Scientist: How can a helical binder suit a surface that mixes greasy patches with tyrosines and charged groups? The target is a DUF306 domain-containing protein from Cohaesibacter celericrescens.

Target sequence: MKLTFAACLLASNFVSGTSQAQSLPPEQIKSILKLTKANWVAYRNYNGQQLVYFTHLESWKCGLTTVQYGLNDQPLNNNWPLAKCDEKQPNQVTKERPYLAFPLGHVKSIKLKLTFIDQTDSEIVEFKAP

Starting minibinder: NMTKEEMKKELIELIGKFDEAIEEAMEAEEEAEDPADEKRIREIKEELWEAQNKVAVLLLKLQ

Colleague: It must cover the nonpolar patches while leaving polar groups with partners. All structures and effects here come from comparing computed predictions, not from measurement.

Scientist: Binder E31, in helix 1, hydrogen-bonds to target Y46; K61, in helix 2, has no steady contact. How do E31L and K61R alter recognition?

Colleague: Predicted recognition is essentially unchanged, so the starting design remains the current lead. Neither replacement engages the target, suggesting that hydrogen bond is dispensable.

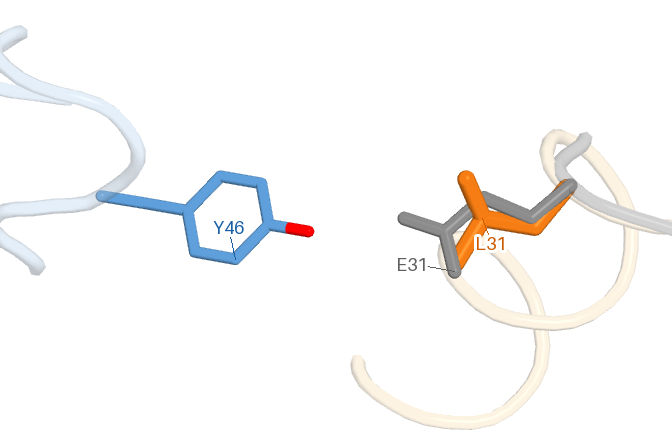
E31L beside target Y46, with the old side chain gray, the new orange and the target blue. Only one of the repeated predictions is pictured each time, with dashes for its possible hydrogen bonds; the text goes by what most predictions agree on, which may be fewer bonds.

Scientist: In helix 1, I12 contacts target T36 and N39, while E23 rests against target Y53 and hydrogen-bonds to T55. I12V with E23N would impair recognition. True?

Colleague: Not true; predicted recognition improves, and both are kept. The new residues keep the same partners, so contacts explain neither the gain nor which change supplies it.

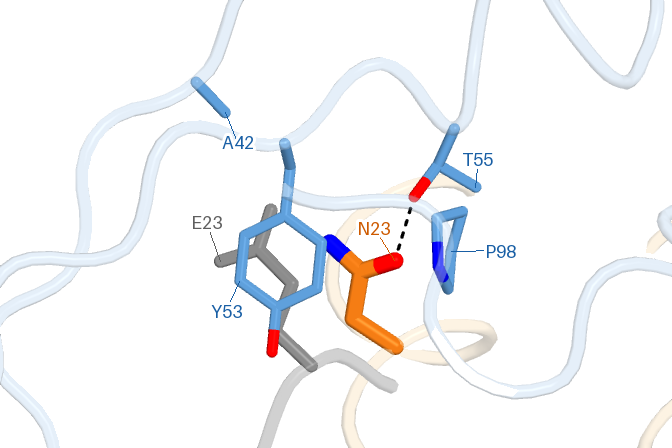
E23N among target A42, Y53, T55 and P98.

Scientist: M26, in helix 1, leans on target P98. Should M26T be considered a gain-of-binding variant?

Colleague: Yes, it gains predicted binding and is carried forward. Threonine only grazes target E96 and P98, but binder E24 and E27 now press against target R44. A smaller residue may let the helix settle better.

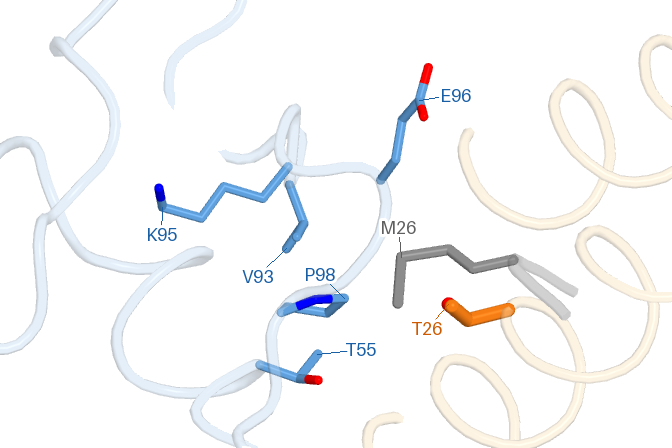
M26T near target V93, E96 and P98.

Scientist: Binder N23 hydrogen-bonds to target T55 and Y53; W49, in helix 2, covers target Q92 and V93. Does N23L with W49V outperform the current lead?

Colleague: No, it is predicted to underperform badly. L23 meets target R44 and Y53 without either hydrogen bond, and V49 meets target N91 and Q92. Lost polar pairing or lost tryptophan bulk could be responsible.

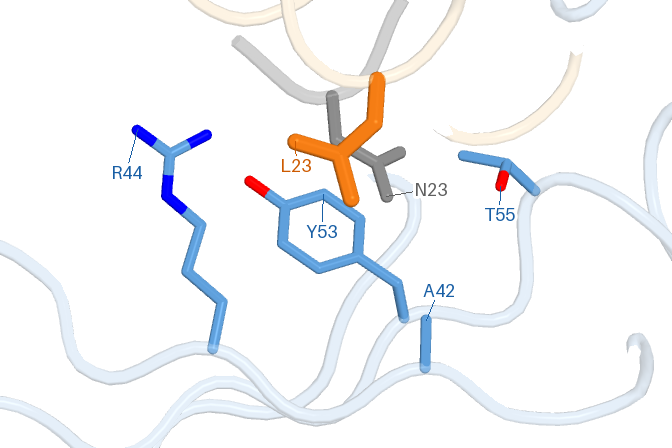
N23L among target R44, Y53 and T55.

Scientist: K54, in helix 2, lacks a steady target partner. How would you characterise the impact of K54H on the bound state?

Colleague: The modelled bound state is about as stable, and the current lead stands. Histidine finds no partner either, which probably explains it.

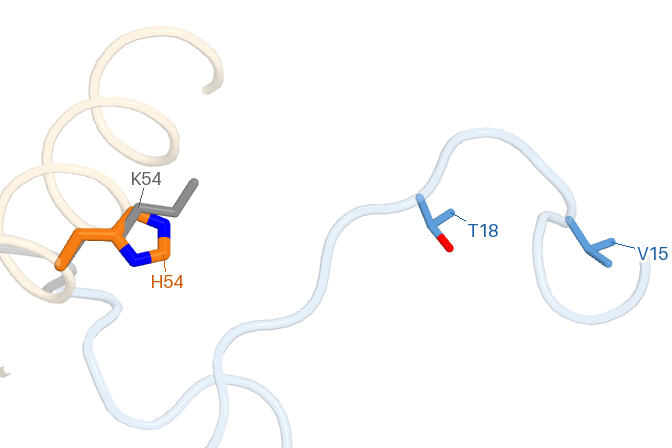
K54H with target V15 and T18.

Scientist: I41, in helix 2, makes no lasting contact, while the binder's terminal Q63 touches target L35. How do I41M and Q63P alter recognition?

Colleague: Predicted recognition holds steady, and neither is kept. Neither new residue engages the target, so that terminal contact seems to matter little.

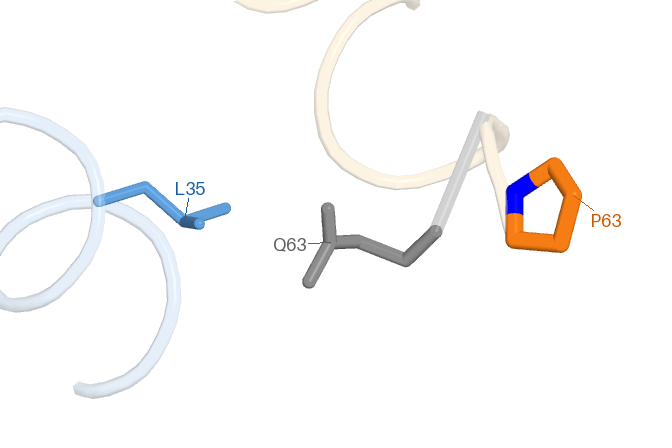
Q63P beside target L35.

Scientist: In helix 2, E46 grazes target Q92 and L48 has no steady partner. E46H with L48I would impair recognition. True?

Colleague: Not true; predicted recognition stays level, as does our choice of current lead. Histidine also just brushes target Q92 and isoleucine remains unengaged, suggesting peripheral roles.

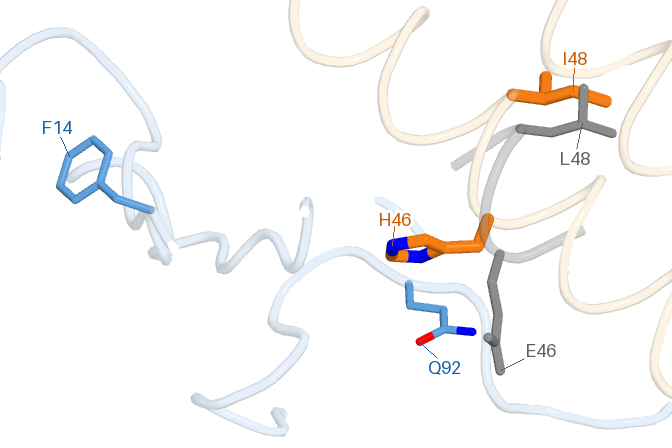
E46H and L48I with target F14 and Q92.

Scientist: In helix 1, G16 skims target N39, while E30 lies against target Y99 and hydrogen-bonds to it. Is G16Q with E30Q a gain-of-binding variant?

Colleague: No, it loses predicted binding. Q16 still skims target N39, and Q30 keeps target Y99 while adding a hydrogen bond to the E96 backbone. These contacts don't explain the loss.

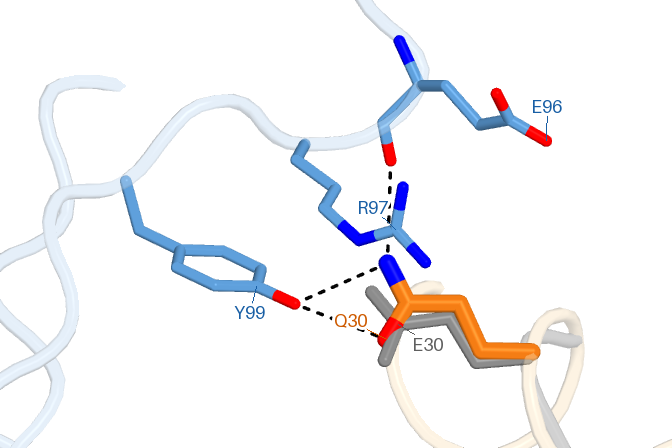
E30Q among target E96, R97 and Y99.

Scientist: In helix 2, E50 brushes target Q20 and N53 rests on target N91. Does E50D with N53Q outperform the current lead?

Colleague: No, they are predicted to perform alike, so neither change is kept. Q53 retains its partner, and the shorter D50 gives up a contact that was probably too faint to matter.

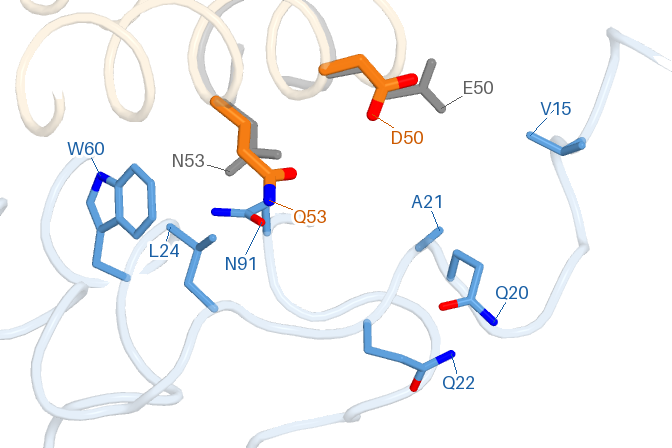
N53Q and E50D with target Q20, W60 and N91.

Scientist: Binder E30 thus still pairs with target Y99, and binder N53 touches target N91. What do E30L and N53V do to the bound state?

Colleague: They are predicted to stabilise it, and both join the current lead. L30 lies against target E96 and R97, while V53 keeps target N91. Leucine may suit the hydrocarbon stretches of those charged side chains, though this variant doesn't isolate it.

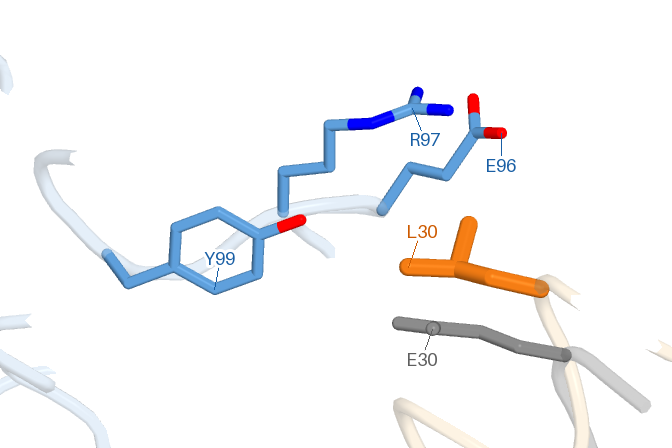
E30L among target E96, R97 and Y99.

Scientist: Binder E31 hydrogen-bonds to target Y46 and N47; Q52, in helix 2, grazes target H56 and S59. How do E31W and Q52N alter recognition?

Colleague: Predicted recognition worsens. Neither replacement holds a contact, and packing against target R44 recedes. Since leucine was tolerated at binder position 31, tryptophan's bulk or the shortening at 52 may be the cause.

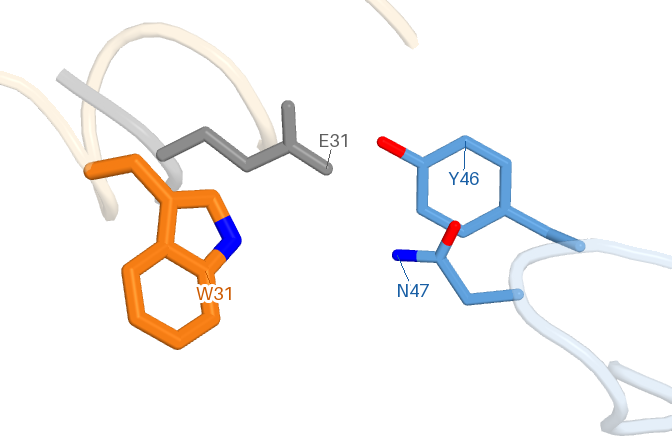
E31W beside target Y46 and N47.

Scientist: Binder L30 lies against target E96 and R97, and binder K61 remains unpartnered. L30E with K61R would impair recognition. True?

Colleague: True, predicted recognition is impaired, although glutamate forms a salt bridge with target R97 and a hydrogen bond to Y99. K61R appeared harmless earlier, which points to position 30. Those polar bonds may not repay the cost of stripping water from a charge.

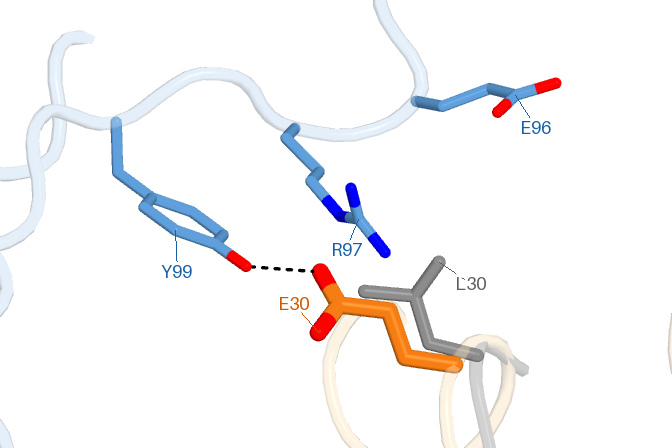
L30E among target E96, R97 and Y99.

Scientist: E27, in helix 1, salt-bridges target R44, touches Y46 and hydrogen-bonds to Y53; binder V53 meets target N91. Should E27T with V53I count as a gain of binding?

Colleague: No, the predicted effect is neutral, and neither is kept. Threonine hydrogen-bonds to target R44 and still touches Y46, while isoleucine keeps target N91. That may suffice, even though binder E24 also loses its salt bridge.

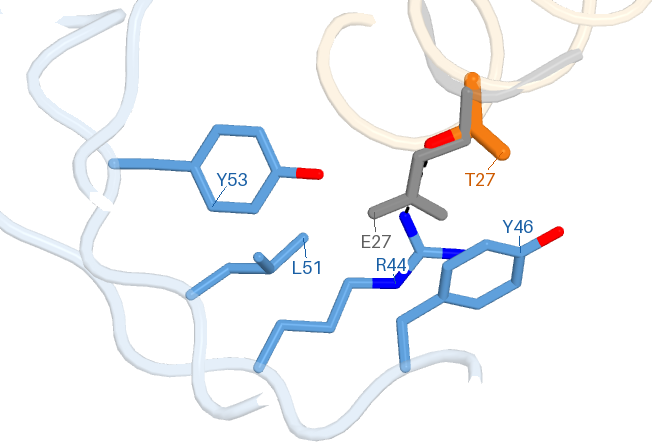
E27T among target R44, Y46, L51 and Y53.

Scientist: Binder E31 bonds to target Y46 and N47, while binder K54 is unengaged. Does E31Y with K54V outperform the current lead?

Colleague: No, predicted binding is similar, and the current lead stays. Neither replacement holds a contact. Helix 1 trades packing at target R44 for T55, V93 and E96, perhaps an even exchange.

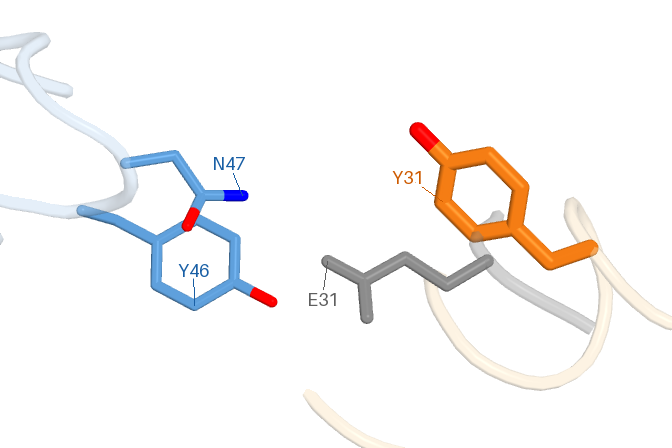
E31Y beside target Y46 and N47.

Scientist: I22, in helix 1, touches target T55, and binder W49 covers target Q92 and V93. How do I22F and W49N affect the bound state?

Colleague: The modelled bound state is stabilised, and both are kept. F22 spans target T55 and V93, while N49 hydrogen-bonds to target S59 and the N91 backbone. Phenylalanine may take over tryptophan's nonpolar role while asparagine satisfies polar groups, but their contributions aren't separated.

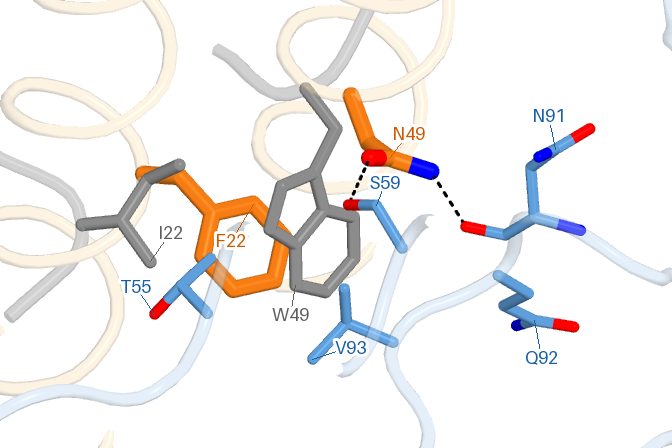
W49N and I22F with target T55, S59, N91, Q92 and V93.

Scientist: Binder E46 now hydrogen-bonds to target Q92, and binder Q63 touches target L35. How do E46R and Q63S alter recognition?

Colleague: Predicted recognition is much the same, so neither is adopted. Arginine only skims target Q89 and Q92, and serine keeps target L35. Both positions again look tolerant.

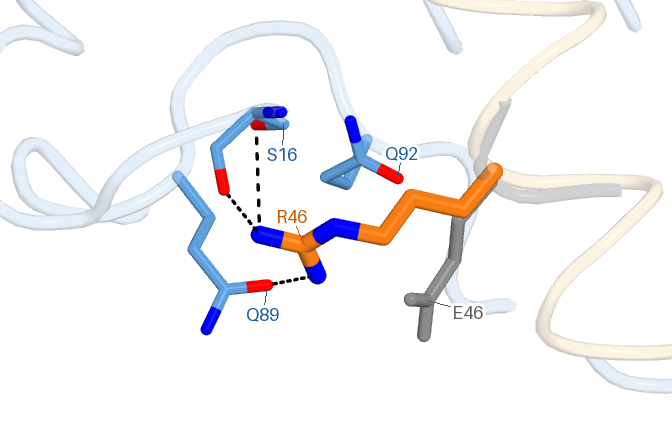
E46R with target S16, Q89 and Q92.

Scientist: Which design is best overall?

Colleague: The one carrying I12V, I22F, E23N, M26T, E30L, W49N and N53V. It is predicted to bind far better than the start, with a confidently modelled interface.

Final sequence: NMTKEEMKKELVELIGKFDEAFNEATEAELEAEDPADEKRIREIKEELNEAQVKVAVLLLKLQ

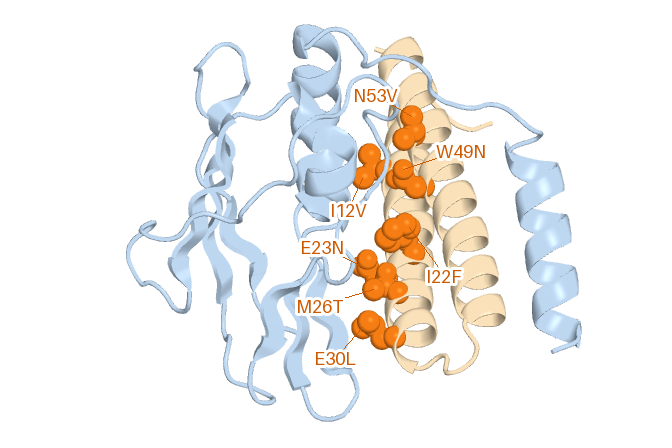
The final complex, target pale blue and binder pale orange, with side chains that differ from the start as orange spheres.

Scientist: So what does this target want from a binder?

Colleague: On helix 1, the predictions favor an aromatic at 22 over target T55 and V93, a small amide at 23 bonding to target T55, compact threonine at 26, and leucine at 30 against target E96, R97 and Y99. Binder D19 bonds to target H56, and acids at 24 and 27 pair with target R44, though those salt bridges look replaceable.

On helix 2, they favor asparagine at 49 alongside binder F22, then nonpolar V53, A56, L59 and L60 over target W60, I32 and L35. Of the retained changes, only M26T is assessed alone.

The predictions discourage glutamate or glutamine at binder position 30, N23L with W49V, and E31W with Q52N. The substitutions tried at 41, 46, 48, 50, 54, 61 and 63 show no predicted benefit.